Nanobody variants against a Eubacteriales minor capsid protein

Target, the minor capsid protein from Eubacteriales (possibly one domain of it): MDKGKEPLDKNWKSSTIKYDTQLFAENQIEFMKEIGISINFSNISDDDYVAIEEKVSEYLQKKGFNEDYSPNEDGKMCESILDML

Starting nanobody, numbered sequentially along the chain: EVQLVESGGGLVQPGGSLRLSCTTSTSDFSSYLMGWYRQAPGKQRELVASISPRGRTDYADSMKGRFTISRDNARNTVFLEMNNLTTEDTAVYYCNALLYGPGLGSGLYWGQGTQVTVSS

Here is the predicted structure of the unmutated complex.
């Protein structure tokens, strides 16, 4: 929620900053678990990113579109996850 | 615009084999998730197999061991080898492709289909 907060020293931890832009929101994680992705979301390996990309893309292909070929709600969730990769 | 052209359908006797092909016109084929679906008369369209850009495959449970999906990225072609066919495999077979671009959204594209008829 308070992502706008920064350390007082902007160079503080710049060489040690953990980039949580690779971390997913809670609703994204819940979705991934529901579609069968079983990984440690607190420590995501390179192989895990590949597995996420492939399983989420597969789900998007199979279940992510309305009959008019627009993304449905699950499809939009899939796109939001793929955008993080 | 992605154009998908299926071929290889036809009439075959039970126990027979067919190889379906789907060729695309785009140079981006190697990045697409490709799939085969089928629709029998009076039934909903169902997944047969899919193959990722890296070659990972997925099959519907009923097709396991009889059908093989593969891709030739140099020729922009995805294949479906179908063996031990039964009358229950009679359907129109559709190729599809999922295109996704970060920030650009996604698109799902379908071919026109190729008829497979298994009949004695």
């Amino acid at each position: 929620m308070d992502k706008g907060k920064e350390p007082l020293d902007k160079n503080w931890k710049s060489s040690t900053i953990k980039y949580d832009t690779q971390l997913f929101a809670e609703n994204q994680i819940e979705f991934m678990k529901e579609i069968g992705i079983s990984i440690n979301f607190s420590n995501i390996s390179d192989d895990d990113y590949v597995a996420i990309e492939e399983k989420v893309s597969e789900y998007l292909q199979k279940k992510g579109f309305n009959e008019d070929y627009s993304p449905n709600e699950d499809g939009k969730m899939c796109e939001s996850i793929l955008d993080m990769l | 615009e992605v154009q998908l052209v299926e071929s290889g359908g036809g009439l075959v006797q039970p126990g027979g084999s067919l190889r379906l092909s789907c060729t695309t016109s785009t140079s981006d084929f190697s990045s697409y998730l490709m799939g085969w679906y089928r629709q029998a008369p009076g039934k909903q369209r169902e997944l047969v197999a899919s193959i990722s850009p890296r070659g990972r495959t997925d099959y519907a449970d009923s097709m396991k061991g009889r059908f093989t999906i593969s891709r030739d990225n140099a020729r922009n072609t995805v294949f479906l080898e179908m063996n031990n066919l039964t009358t229950e495999d009679t359907a129109v077979y559709y190729c599809n492709a999922l295109l996704y671009g970060p920030g650009l959204g996604s698109g799902l594209y379908w071919g026109q289909g190729t008829q497979v008829t298994v009949s004695s």

All structures and outcomes here come from computational prediction rather than measurement, and real binding may differ.

1. L98S, in the binder's CDR3, scores below the starting design. The leucine lies against target residues S57, L60, Q61 and F65, on a helix and the loop that follows it. With serine, the nanobody cannot be placed reliably, so there are no new contacts to interpret. A small polar side chain probably leaves this partly hydrophobic patch uncovered. L98 stays.

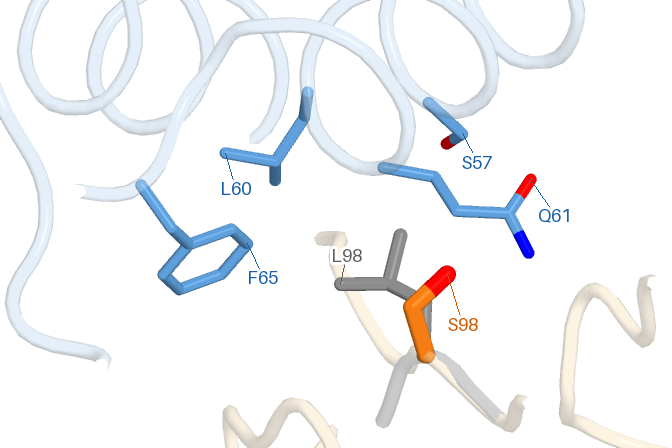
L98S, with the variant laid onto the earlier design's pose, showing the old side chain in gray, the new one in orange and target residues S57, L60, Q61 and F65 in blue. These views use one predicted model apiece and draw its polar contacts as dashes; the discussion ignores those that don't recur across predictions.

2. P53K, in CDR2, ranks higher than the starting design. The proline has no consistent contact with the target, whereas the lysine forms a salt bridge with target E53. Binder Y100 also changes partners, giving up its hydrogen bonds to target D83 to bond with E53 and rest against E53 and S57. An added positive charge plausibly suits this acidic stretch of helix. The variant becomes the best design so far.

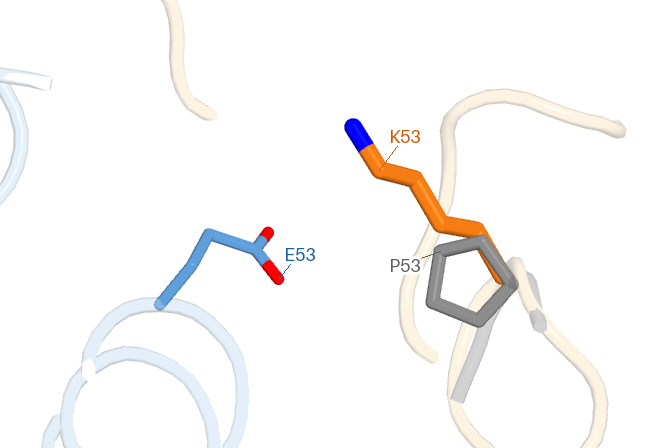
P53K on the binder, with target E53.

3. With L108I in CDR3, the design ranks about level with the best design so far. The leucine touches target F65, and the isoleucine reaches Q61 and Y69 as well. Either hydrophobic side chain seems adequate beside these aromatic loop residues, and the wider contact brings no clear gain. The swap is not kept.

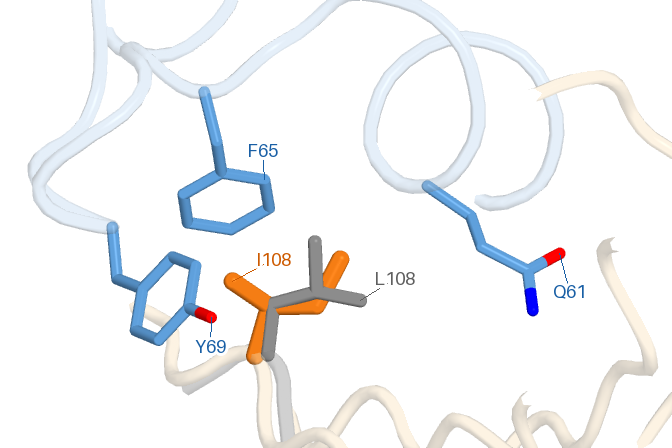
L108I on the binder, with target Q61, F65 and Y69.

4. S106G, also in CDR3, scores far below the best design so far. The serine sits against target E79 and hydrogen-bonds to it through both backbone and side chain. The glycine variant yields no dependable model of the complex. Glycine removes a hydroxyl well suited to a carboxylate and makes the loop more flexible, either of which could unsettle this attachment. S106 stays.

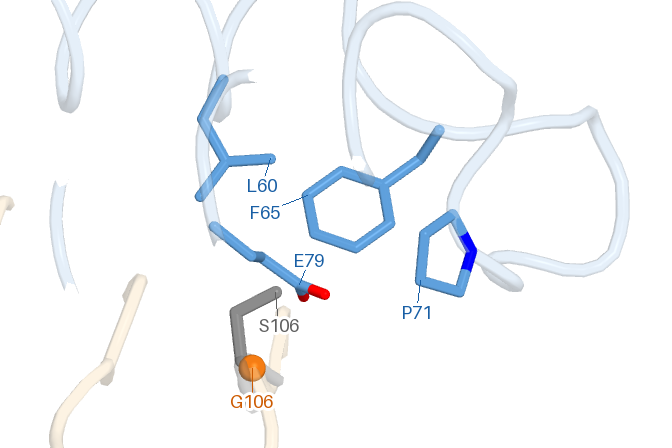
S106G on the binder, with target L60, F65, P71 and E79.

5. The CDR2 swap S50N leaves the ranking essentially unchanged. The serine only grazes target E58, Q61 and K62, while the longer asparagine hydrogen-bonds to Q61. Nearby, binder L33 comes to rest against target E58, and binder S52 against target E54. The contacts do not explain why these additions bring no benefit, and the swap is not carried forward.

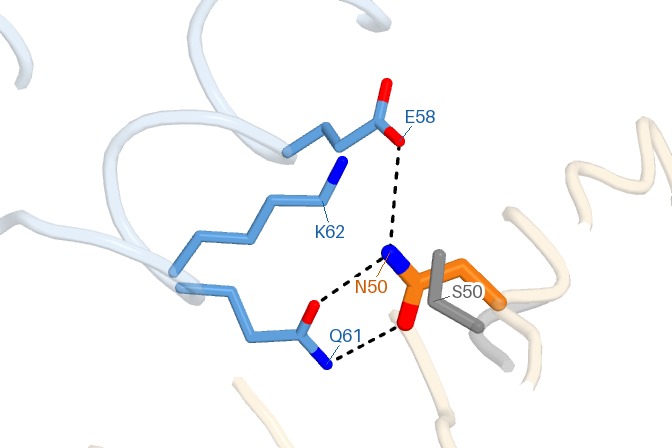
S50N on the binder, with target E58, Q61 and K62.

6. D58R, in CDR2, ranks far lower than the best design so far. The aspartate has mixed surroundings: it forms a salt bridge with target K62 but lies close to the like charge of target E58. Arginine might seem a good partner for E58, yet the prediction gives no trustworthy binding arrangement. Its bulk, or its positive charge so near K62, may be the difficulty. The aspartate is retained.

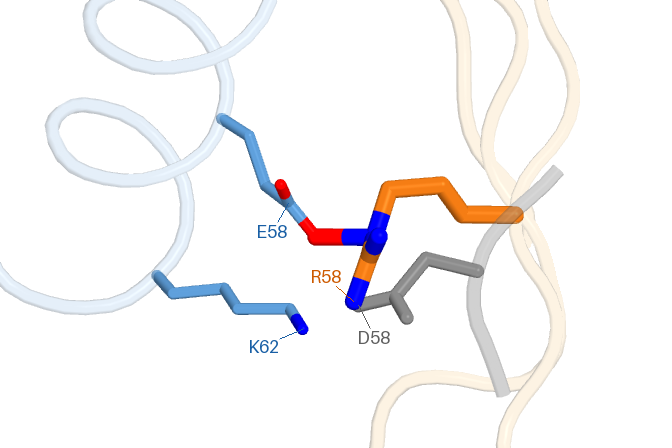
D58R on the binder, with target E58 and K62.

7. L33N, in CDR1, scores above the best design so far. The leucine leans on target S57 and Q61, both polar. The asparagine hydrogen-bonds to S57, and its backbone bonds to Q61, so an amide appears to match this part of the helix better than a hydrocarbon. Binder Y100 meanwhile leaves target E53 and S57 and regains its hydrogen bonds to D83. N33 is carried forward with K53.

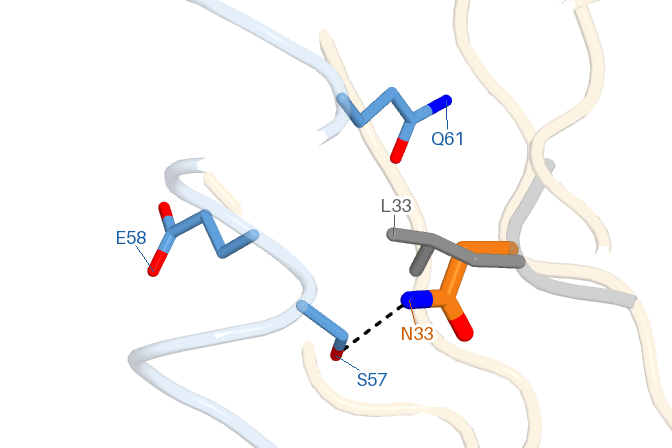
L33N on the binder, with target S57, E58 and Q61.

8. L98I puts the design far below the best design so far. The isoleucine still meets target L60, Q61 and F65, but loses the leucine's contact with S57, and binder N33 loses its hydrogen bonds to S57 and Q61. Isoleucine branches closer to the backbone, which may alter how the nanobody seats on the helix. Together with the serine result, this suggests that the site needs leucine's shape as well as its hydrophobicity. L98 stays.

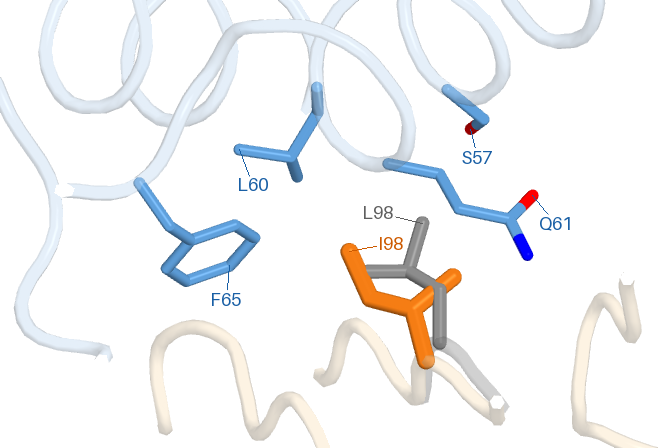
L98I on the binder, with target S57, L60, Q61 and F65.

9. The CDR3 pair P102R/L108I ranks higher than the best design so far. The proline only brushes target D83, while the arginine lies against it and hydrogen-bonds to its backbone. I108 again extends the leucine's contact from target F65 to Q61 and Y69. Binder N33 loses its bond to target S57. L108I alone made little difference earlier, which hints at a role for the arginine, but that was before L33N and P102R is not tested alone. Both swaps are kept.

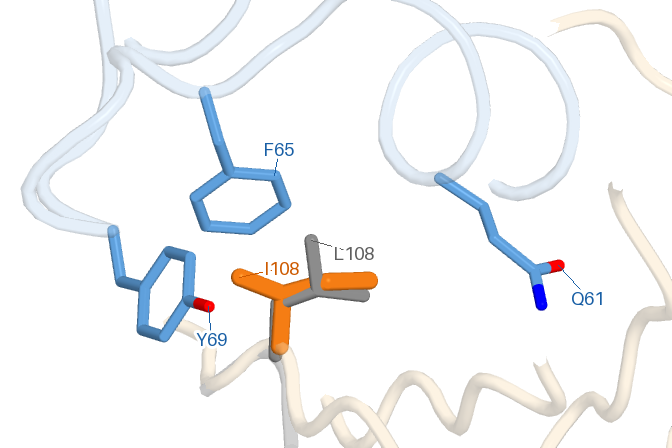
The binder's L108I swap, with target Q61, F65 and Y69.

10. N96T, in CDR3, scores far below the best design so far. Both asparagine and threonine hydrogen-bond to target Q61. Elsewhere, binder R56 loses its salt bridge with target E54, and binder D58 comes up against target E58. The shorter, branched threonine may need a different geometry to reach Q61, though the contacts do not clearly account for so large a drop. N96 stays.

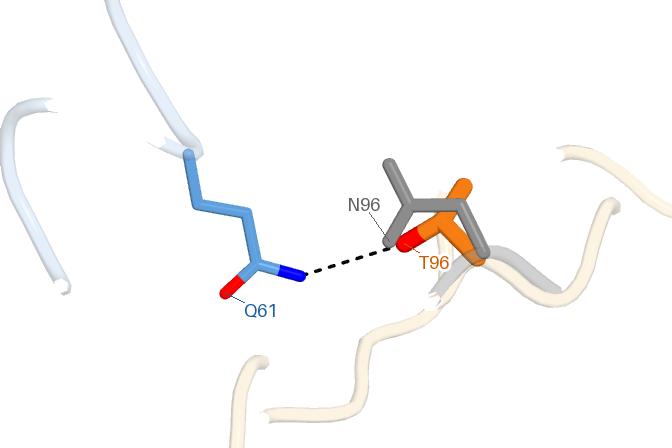
N96T beside target Q61, with the old binder laid onto the new pose.

11. With Y100F in CDR3, the design ranks far lower than the best design so far. The tyrosine rests on target L82 and hydrogen-bonds to the backbones of L82 and D83 and to the D83 side chain. Phenylalanine, lacking the hydroxyl, makes none of these bonds and lies against L60, E79 and L82 in a shifted pose. Binder N33 and N96 lose their bonds to target Q61, while N33 finds target E53 and S57 and binder Y37 finds the Q61 backbone. The hydroxyl appears to help fix the nanobody's position, and Y100 stays.

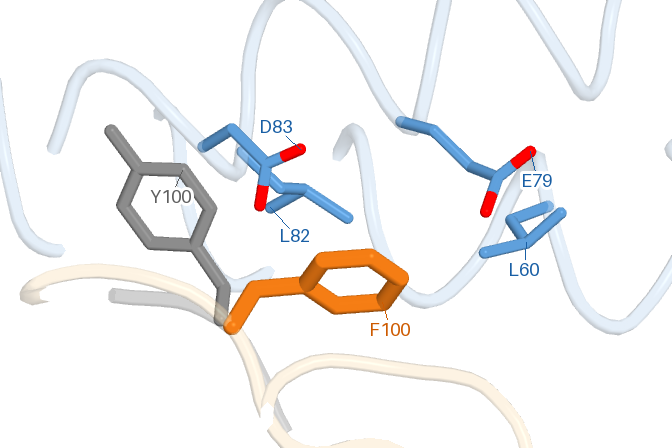
Y100F beside target L60, E79, L82 and D83, with the old binder laid onto the new pose.

12. R56K/D58T/G107Q scores above the best design so far. In CDR2, K56 keeps the arginine's contact with target E54 but not its salt bridges to E54 and E58. T58 replaces a like-charge approach to target E58 with a hydrogen bond and close contact. In CDR3, Q107 only skims target F65, as the glycine did. Binder N33 regains its bond to target S57, and binder Y37 and N96 settle against target K62 and Q61, respectively. Binder R54 loses some packing, and Y100 its bond to the target's D83 backbone. Relief of charge repulsion at position 58 is a plausible contributor, but no swap is isolated. All three are carried forward.

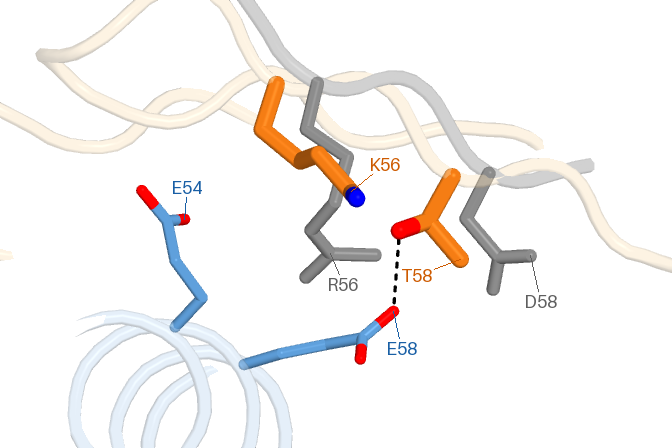
R56K and D58T on the binder, with target E54 and E58.

13. K53G/G101N ranks far lower than the best design so far. Glycine at 53 in CDR2 removes the salt bridge with target E53. In CDR3, G101 is at the fringe of target D83, and the asparagine finds no stable partner. Binder N33, S52 and Y100 lose their hydrogen bonds to target S57, E54 and E53, respectively, with Y100 turning to E79 and D83. The drop fits the earlier benefit of K53, although G101N may share responsibility. Neither swap is kept.

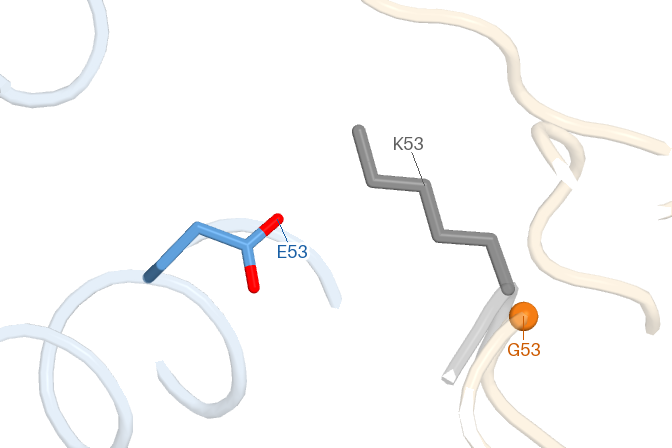
The binder's K53G swap, with target E53.

14. Y100F, now on the design carrying R56K/D58T/G107Q, scores far below the best design so far. Here the tyrosine hydrogen-bonds to target E53 and lies against E53, S57 and L82. Phenylalanine preserves that packing but cannot make the bond. Binder N33 and N96 lose contacts with target Q61, and Y37 trades target K62 for the Q61 backbone. The hydroxyl thus seems to matter whether it is modelled toward E53 or D83. Y100 stays.

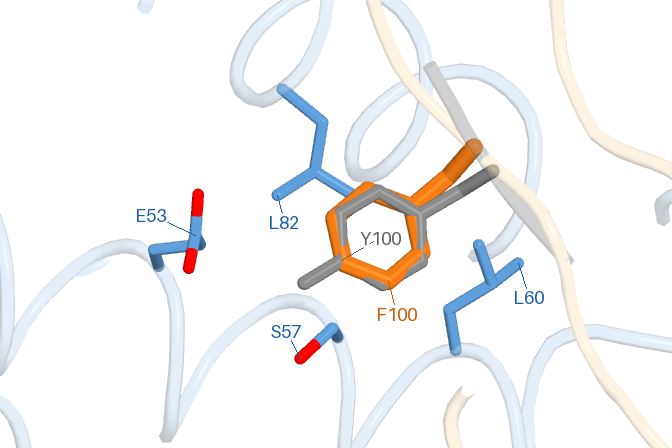
Y100F on the binder, with target E53, S57, L60 and L82.

15. The CDR3 swap S106T ranks far lower than the best design so far. Threonine still touches target E79, but its side-chain and backbone hydrogen bonds go to D83, where the serine's went to E79. Binder N33 and N96 lose contacts with target Q61, while framework residues Y37 and Q39 form new bonds to the target's Q61 backbone and Y69. A hydroxyl alone is apparently not enough, and the extra methyl may disturb the fit at E79. S106 stays.

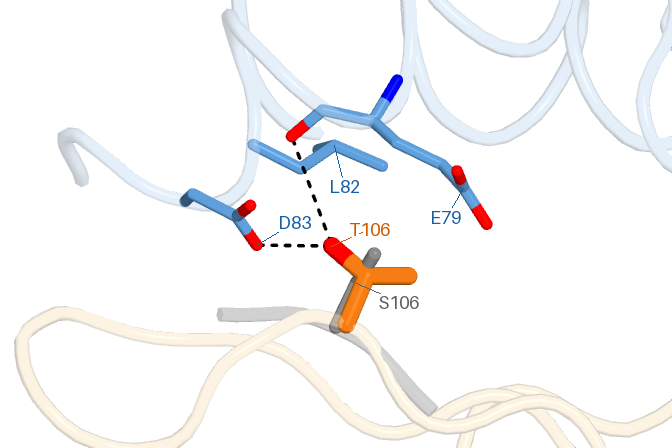
S106T beside target E79, L82 and D83, with the old binder laid onto the new pose.

16. N33S, in CDR1, scores below the best design so far. The backbone hydrogen bond to target Q61 survives, but the side-chain bond to target S57 is lost. Serine is polar but probably too short to span the gap. Since leucine also ranked lower than asparagine, this position seems to favor polarity combined with reach. N33 is retained.

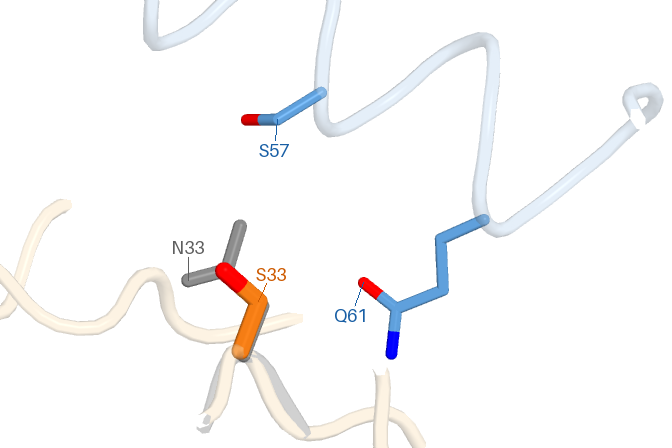
N33S on the binder, with target S57 and Q61.

17. S50K/G105K lands far below the best design so far. S50 in CDR2 makes only glancing contact with target E58, as does G105 in CDR3 with target E79. Although each lysine is introduced near an acidic residue, the complex cannot be modelled with confidence. Long side chains may not fit at one or both sites, or the loop may need its glycine; the paired change cannot distinguish these possibilities. Neither swap is kept.

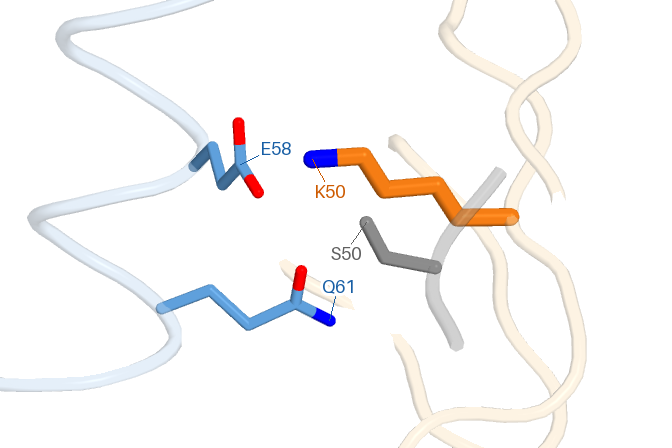
The binder's S50K swap, with target E58 and Q61.

18. S50A/S106W ranks far lower than the best design so far. Alanine replaces a CDR2 serine that scarcely reaches target E58, and tryptophan replaces the CDR3 serine hydrogen-bonded to target E79. No reliable pose emerges. The bulky tryptophan is the likelier cause, given that position 106 tolerated neither glycine nor threonine while position 50 accepted asparagine, but neither swap is tested alone. Both serines stay.

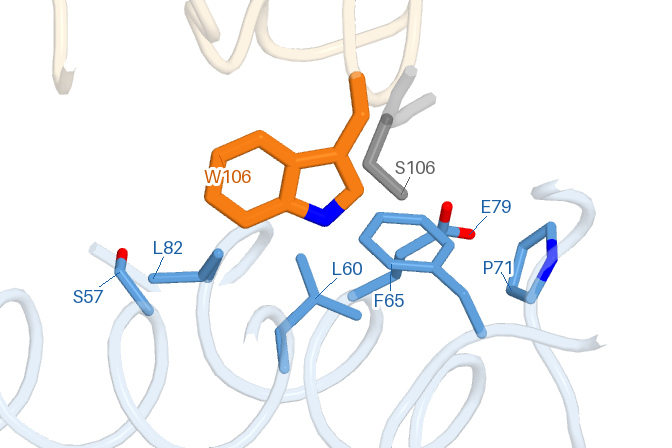
The binder's S106W swap, with target S57, L60, F65, P71, E79 and L82.

The best design overall is variant 12, carrying L33N/P53K/R56K/D58T/P102R/G107Q/L108I. It ranks far higher than the starting nanobody, and its interface is predicted with confidence.

Final sequence: EVQLVESGGGLVQPGGSLRLSCTTSTSDFSSYNMGWYRQAPGKQRELVASISKRGKTTYADSMKGRFTISRDNARNTVFLEMNNLTTEDTAVYYCNALLYGRGLGSQIYWGQGTQVTVSS

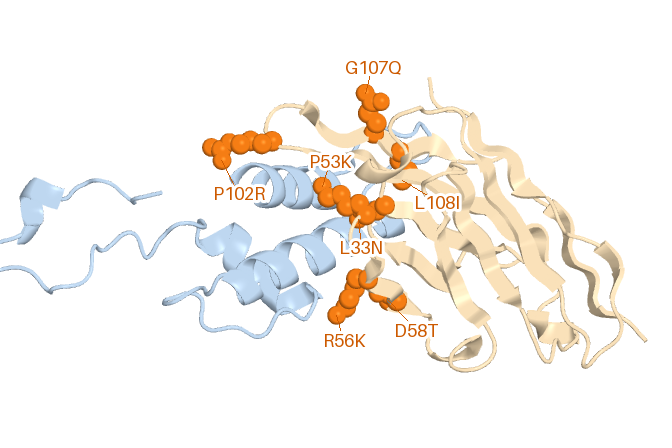
The whole final complex, with the target in pale blue, the binder in pale orange and the side chains that differ from the start as orange spheres.

Against this target, the predictions favor a CDR3 with closely fitting side chains. Binder position 98 wants leucine over target S57, L60, Q61 and F65. Position 100 wants tyrosine, with its ring against target L82 and its hydroxyl available to E53 or D83. Position 106 wants serine bonded to target E79, and position 96 asparagine bonded to target Q61. Leucine or isoleucine serves at 108 beside target F65, while the framework's W110 meets target Y69, and its Y37 and L47 meet target K62.

Along the target's helix from E53 to Q61, the predictions favor well-placed polar and basic groups: asparagine at binder position 33 for target S57, and lysine at 53 for target E53, alongside binder S52 and R54, which engage target E54. A neutral threonine at 58 appears to suit the space by target E58, though it, K56, R102 and Q107 have support only as parts of combined swaps.

The predictions argue against shrinking L98 or N33, removing the hydroxyl of Y100 or S106, and introducing side chains that branch next to the backbone at 96, 98 or 106. They also discourage adding positive charge simply because an acidic residue is near, as with arginine at 58 or the paired lysines at 50 and 105.